The binder covers a helical, largely acidic surface of ribosome-binding factor A from Terriglobia, where glutamates surround an exposed tyrosine and arginines lie nearby. All structures here are models, and every binding outcome is a prediction drawn from them, not a measurement.

Target sequence: MDHRTERISEAIREEIGELIEYEMSDPRIDGVVVTDVQVAPDKRRAIVRIAVTTSPDAKPALAALEHGKSYLKRELAKRLDMYRIPDLHFEADSTAMLGDRLPHLLRRIKKGRPRDAETDASKKAVE

Starting binder: SEYLYREIERNSQRLEILHRQFHAVKAAAGQFSPGELAARLEPIRAQVRAVMAEIRRLKRALLQ

Structure prediction before any mutation:
Amino acid sequence: MDHRTERISEAIREEIGELIEYEMSDPRIDGVVVTDVQVAPDKRRAIVRIAVTTSPDAKPALAALEHGKSYLKRELAKRLDMYRIPDLHFEADSTAMLGDRLPHLLRRIKKGRPRDAETDASKKAVE
Amino acid sequence: SEYLYREIERNSQRLEILHRQFHAVKAAAGQFSPGELAARLEPIRAQVRAVMAEIRRLKRALLQ
């Protein structure tokens, strides 16, 4: 396995996720999360899989992402030090759209960032 | 490099806080004019950009 391809895939996933979350205003992408990115071995194509947390239908979100594809590629080029950004192809991640399990999947994707790791359960800290 | 991993983790925690703040404003968006909404969201966007830039810098340092 090409470790560089894996690092590129993860970098693209992180950056596209943040662009969708914070920089794009199209209402059709509200609730979209990027669950996986697979960069082809030749690095010419990337499949970006999404889940939609606010709707059972991903088609409007997919259309909005395809419309914004050139913007996303341009921003990726600026943020990642790469000569060429792969062509982006978006598809629904139907297995990740299983409702309440999505927060757990997102935690793994963000490197285990649970918002409540310090929840009540354990906080008799030495004070 | 233990320091670098800890700093990446700290910045990731900052992103989670910013995520919650951003969505709280978005959930209340109907209460704002477009200009008021933009004024409330933009400081959060700026902080997200800065945290992401720091994470990128730290990851590059790990690769040396």

The binder has two helices. On the first, F22 rests against target Y22 and H23 hydrogen-bonds to target E21. On the second, R45 and V48 also meet Y22, M52 lies on target E18, and L63 on target R7. Binder R49, R56 and K59 form salt bridges with target E23, E15 and E14, respectively. Each design is made from, and compared with, the best so far, called the working design.

What happens when R45V and M52Y are made together in the second helix?

Result: The pair is predicted to destabilize the complex strongly, and no reliable binding pose emerges. Valine cannot reproduce the hydrogen bond from R45 to the backbone of target Y22, and tyrosine may be too bulky where methionine lay against target E18. Either change could be responsible.

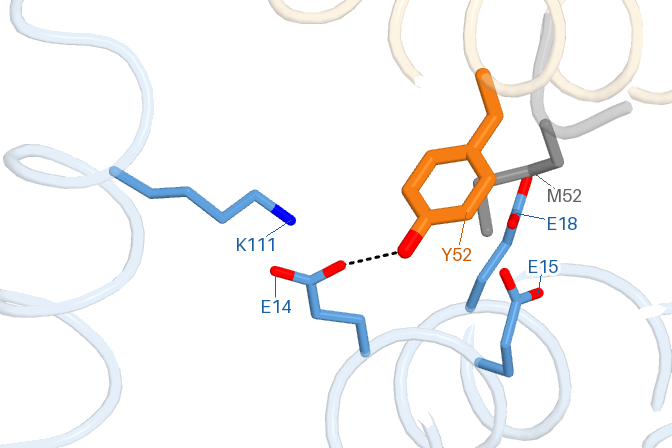
M52Y near target E14, E15 and E18, with the old side chain gray, the new one orange and target residues blue. Each close-up shows one of several predicted models, with close polar atoms joined by dashes; the description keeps to bonds found in a majority of the models.

How does M52Q fare on its own?

Result: It is predicted to be beneficial. Like methionine, glutamine lies against target E18, but in a shifted pose it also hydrogen-bonds to E18 and to target R79. An amide both donates and accepts hydrogen bonds, which probably suits this charged patch. M52Q enters the working design.

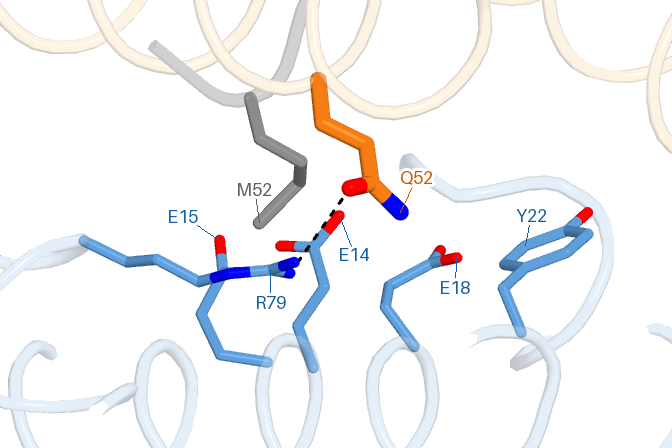
M52Q with target E15, E18, Y22 and R79.

What does F22Y, which adds a hydroxyl to a first-helix ring, do?

Result: The prediction is strongly deleterious. Both rings rest against target Y22, and as the pose shifts, binder H23 even gains contact with target E21. The contacts do not explain the loss, though the hydroxyl may be awkward to accommodate. F22 stays.

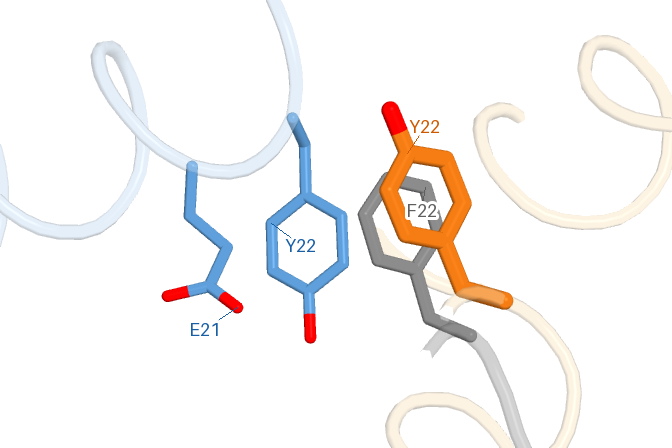
Binder change F22Y beside target E21 and Y22.

What follows from Q52N with L63F, near the end of the second helix?

Result: Strong destabilization is predicted, and the model cannot place the binder with confidence. Asparagine may be too short for glutamine's hydrogen bonds to target E18 and R79, while phenylalanine adds bulk where leucine met target R7. The two effects cannot be separated.

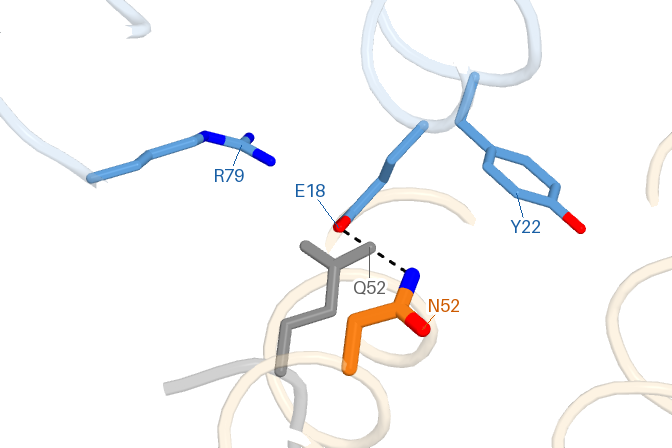
Q52N with target E18, Y22 and R79.

How do the conservative second-helix changes R60K and L62I affect the complex?

Result: Together they are predicted to be neutral. R60 only grazes target R79, L80 and D81, whereas lysine forms a salt bridge with D81 in a shifted pose. Neither residue at binder position 62 holds a lasting contact. A bridge at the rim may add little because water competes for both charges. Neither change is kept.

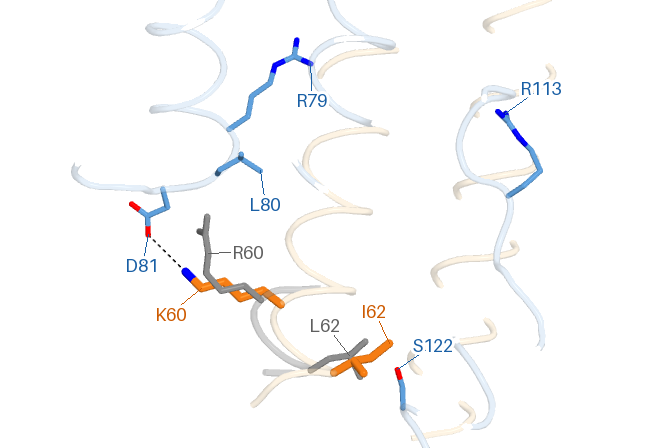
R60K and L62I with target R79, L80 and D81.

What if H19R in the first helix is combined with L63D?

Result: This design is predicted to stabilize the complex. H19 lay against target E21 and hydrogen-bonded to target Y22; arginine forms a salt bridge with E21 and rests on Y22. Aspartate turns leucine's contact with target R7 into a salt bridge, and binder H23 settles against E21 as the pose shifts. Each change supplies a complementary charge, although this design cannot divide the credit. Both join the working design.

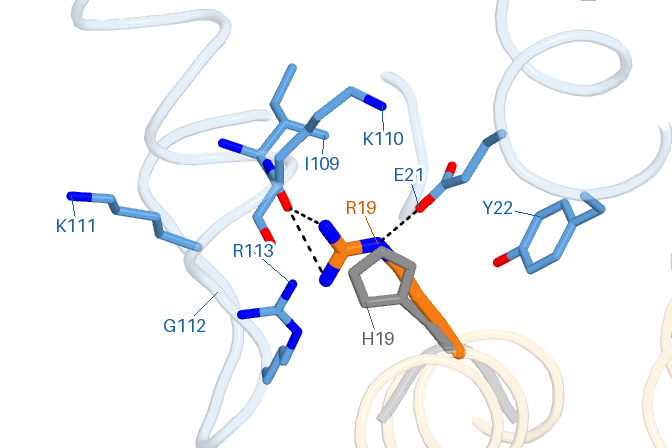
H19R near target E21 and Y22, with the old binder laid onto the new pose.

What happens when R19H and Q52M restore two starting residues?

Result: The combination is predicted to be strongly deleterious. Histidine offers target E21 a hydrogen bond in place of a salt bridge and no longer rests on target Y22. Methionine still touches target E18 but cannot make glutamine's hydrogen bond. In the shifted pose, binder R56 gains contact with target E15, while binder H23 loses its packing on E21. The weaker polar pairing is a plausible cause, and the working design stands.

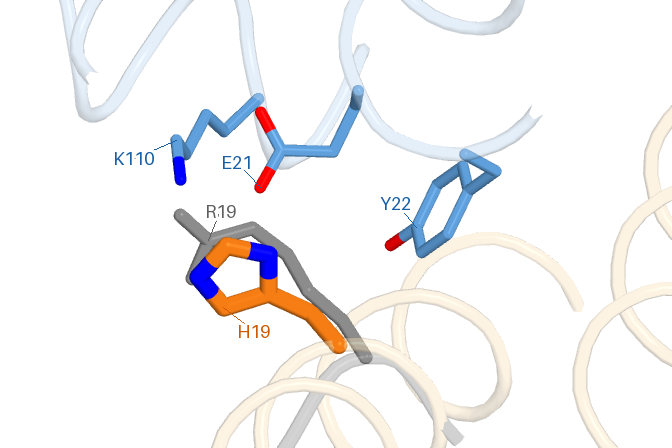
R19H near target E21 and Y22, with the old binder laid onto the new pose.

How does the first helix respond to E16D together with F22Y?

Result: The models predict a much less stable complex. In the working design E16 has no persistent partner, and aspartate only brushes target K110. The ring at binder position 22 still meets target Y22. The pose shifts, adding a hydrogen bond from binder R19 to Y22 and a salt bridge from binder R60 to target D81. These contacts leave the loss unexplained, but F22Y is the likelier cause given its earlier result. Both changes are dropped.

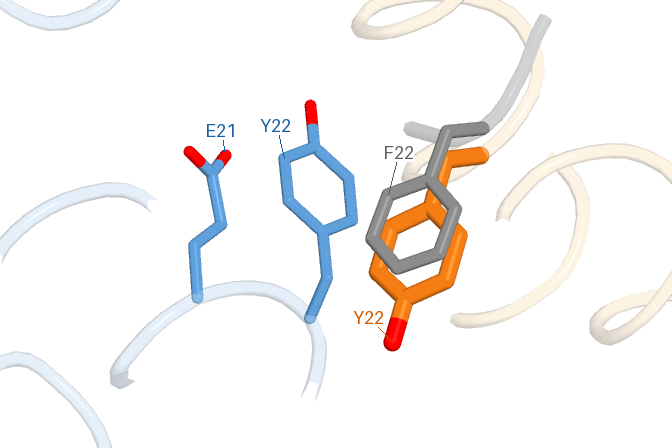
Binder change F22Y with target E21 and Y22.

What does R19H do alone?

Result: It is predicted to destabilize the complex, though less than when paired with Q52M. Histidine hydrogen-bonds to target Y22, but arginine's packing there and its salt bridge with target E21 disappear. Binder H23 also slips off E21 as the pose moves. This isolates a contribution from R19, probably through its reach and dependable positive charge, and suggests that losing Q52 deepened the earlier drop. R19 stays.

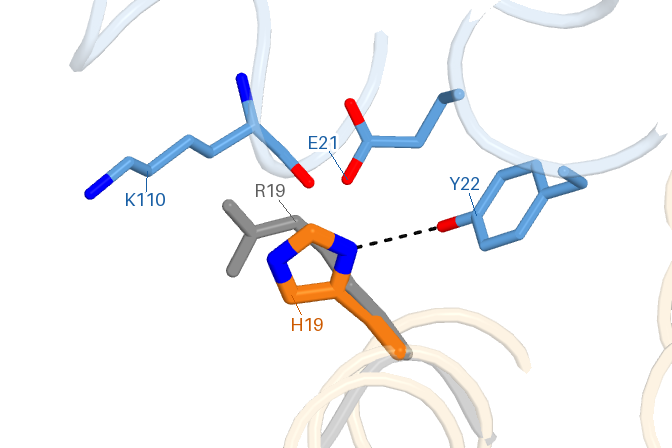
R19H beside target E21 and Y22, with the old binder laid onto the new pose.

What about R20K at the neighboring position?

Result: The change is predicted to be neutral. The pose shifts, but neither side chain keeps a steady hold on the target and the charge is preserved, so there is probably little to gain or lose. The working design retains R20.

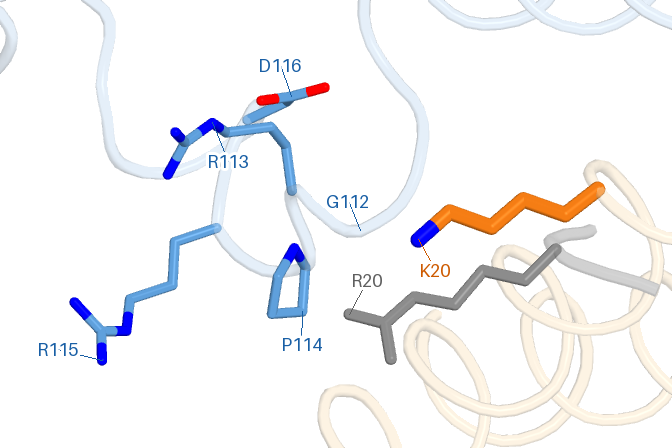
R20K with target R113, P114, R115 and D116.

What comes of pairing R19L with Q52H?

Result: A strongly deleterious effect is predicted, with no dependable pose. Leucine has no charge for arginine's salt bridge with target E21, and a rigid histidine ring may not reproduce glutamine's hydrogen bond to target E18. The share of each change is unknown.

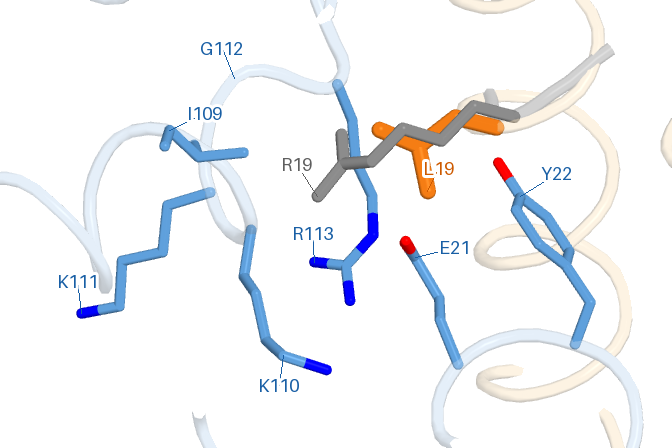
R19L near target E21 and Y22, with the variant laid onto the earlier design's pose.

How do R19N and R45Y, one on each helix, fare?

Result: They are predicted to destabilize the complex severely, leaving the binder's placement uncertain. Asparagine is short and uncharged where R19 reached target E21, and tyrosine is unlikely to match the hydrogen bond from R45 to the backbone of target Y22. Removing both arginines from an acidic surface plausibly accounts for the outcome.

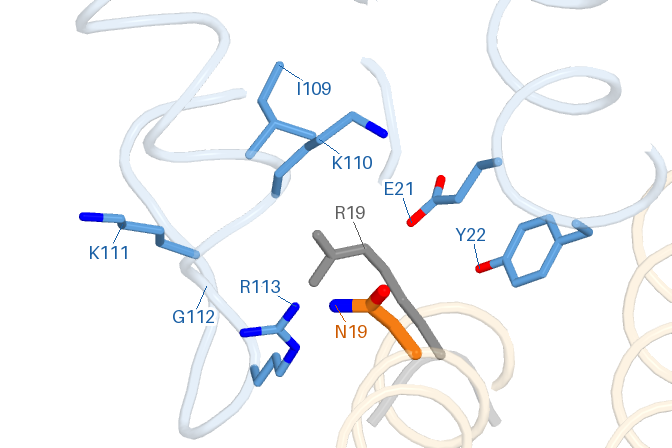
R19N near target E21 and Y22, with the variant laid onto the earlier design's pose.

What does one extra carbon do in V48I, on the second helix?

Result: It is predicted to be deleterious. Isoleucine touches target Y22 as valine did, but the pose shifts. Binder R19 gains a salt bridge with target E18 and contact with target G112, and binder H23 hydrogen-bonds to Y22. Meanwhile Q52 loses its packing on target E18, R56 its hydrogen bond to the backbone of target R79, and D63 its bridge to target R7. The added bulk may push the second helix out of place, and V48 is retained.

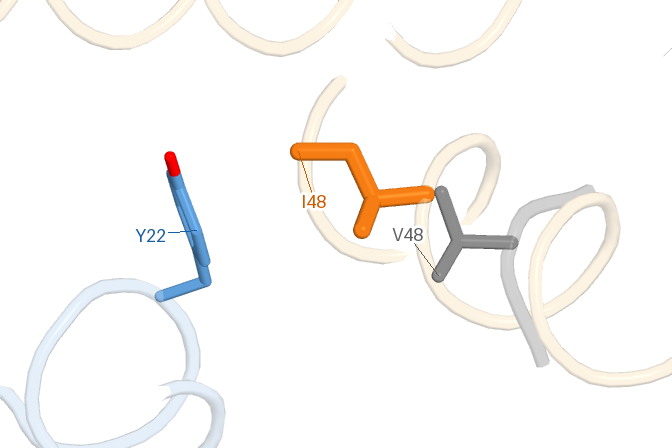
V48I against target Y22.

What is the effect of I8M and L15R in the first helix?

Result: The pair is predicted to be beneficial. Binder position 8 has no stable contact before or after. L15 only skims target E18, whereas arginine forms a salt bridge with target E14. As the pose adjusts, binder Q52 gains hydrogen bonds to target E14 and E15 and lies against E15. The contacts point toward L15R, though neither change is tested alone. Both are carried into the working design.

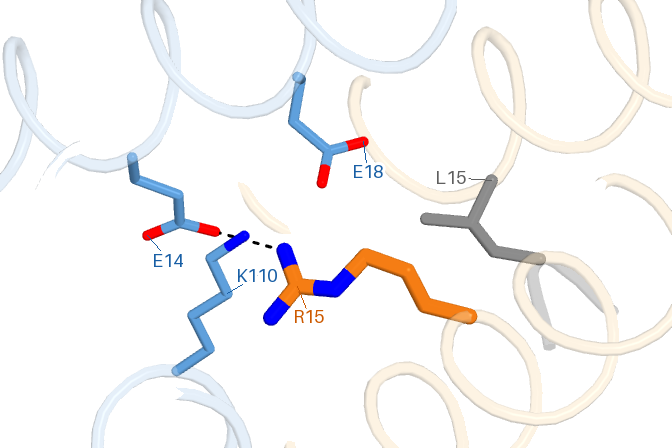
L15R with target E14, E18 and K110.

What happens when F22E exchanges a ring for a carboxylate?

Result: The change is predicted to be strongly destabilizing, and no convincing pose is found. It removes the ring that rested on target Y22 and puts a negative charge near target E21. Together with F22Y, this suggests that the site favors a wholly nonpolar ring.

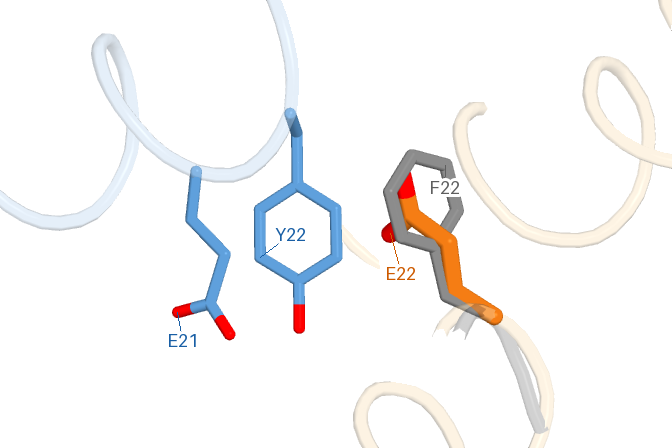
F22E near target E21 and Y22, with the variant laid onto the earlier design's pose.

How does L18I in the first helix combine with the charge reversal R56E in the second?

Result: The predicted effect is strongly deleterious. Neither residue at binder position 18 engages the target steadily. R56 formed a salt bridge with target E15 and hydrogen-bonded to the backbone of target R79, despite lying near R79's positive charge. Glutamate pairs with R79, but the E15 and backbone interactions vanish and the binder adopts a different pose. Relieving that repulsion seems not to repay the loss, although L18I may contribute. Neither change is adopted.

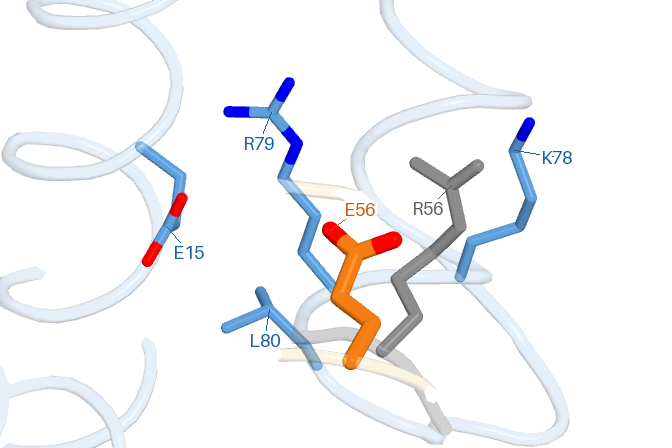
R56E with target E15, K78, R79 and L80.

What do R19Y and R45T do together?

Result: Modeling predicts a far less stable complex and settles on no trustworthy pose. Tyrosine might rest on target Y22 as R19 did, but it cannot form the salt bridge with target E21. Threonine is probably too short to reach the Y22 backbone as R45 did. Either could drive the loss.

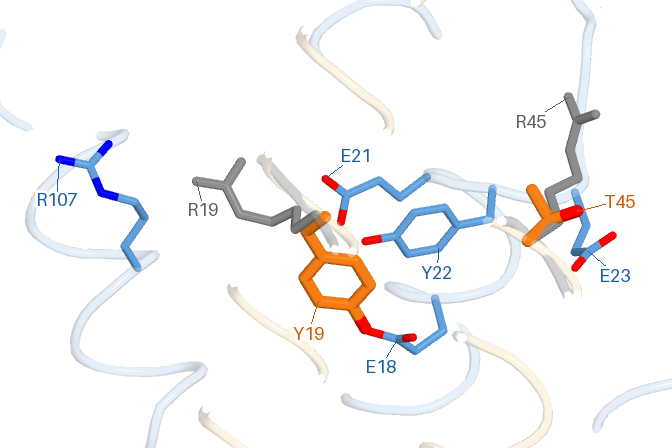
R19Y and R45T near target E21, Y22 and E23, with the variant laid onto the earlier design's pose.

What if R19H is combined with R49V in the second helix?

Result: This is predicted to destabilize the complex sharply, again without a reliable pose. The changes remove the charges that paired binder R19 with target E21 and binder R49 with target E23. R19H alone was milder in an earlier working design, which suggests that R49 also contributes.

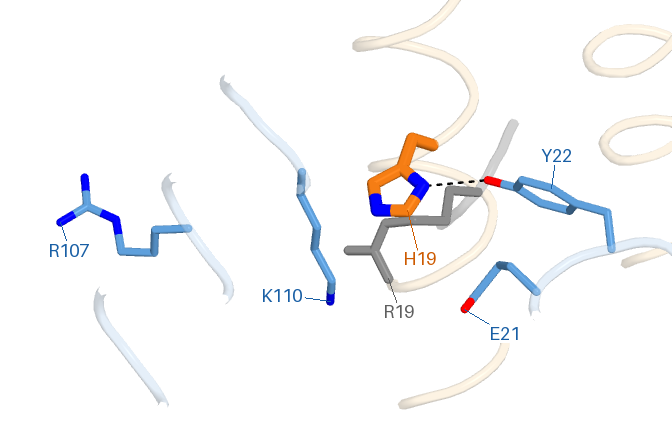
R19H with target E21, Y22, R107 and K110.

The best design overall carries I8M, L15R, H19R, M52Q and L63D. It has a confidently modeled interface and is predicted to form a far more stable complex than the starting binder.

Final binder: SEYLYREMERNSQRREILRRQFHAVKAAAGQFSPGELAARLEPIRAQVRAVQAEIRRLKRALDQ

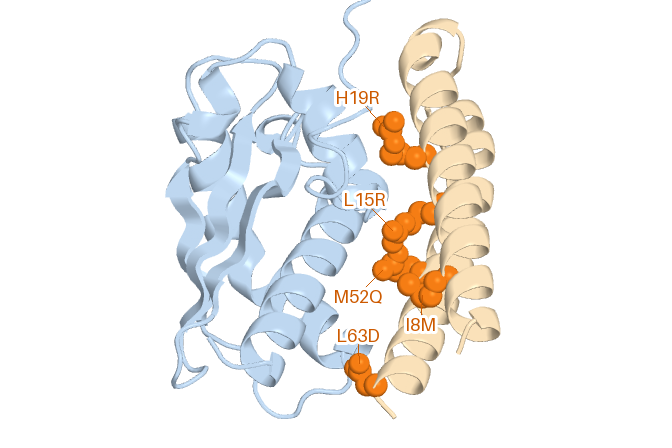
The whole final complex, with the target pale blue, the binder pale orange and side chains that differ from the start as orange spheres.

The predictions favor a binder that lines this target's glutamates with long, positive side chains: R15 and K59 for target E14, R56 for E15, R19 for E21 and R49 for E23. Of these, only R19 is supported by a change made alone. At binder position 52 they favor glutamine, whose amide hydrogen-bonds among the glutamates, and at position 63 an aspartate facing target R7 fits, though it is never tested separately.

Around target Y22, the models prefer phenylalanine at binder position 22 and compact valine at 48, with R45 reaching the tyrosine's backbone and H23 meeting neighboring E21. They disfavor a hydroxyl or negative charge at binder position 22, extra bulk at 48, and designs that strip arginines from the interface or reverse the charge at 56. Conservative changes at the outlying binder positions 20, 60 and 62 are predicted to make little difference.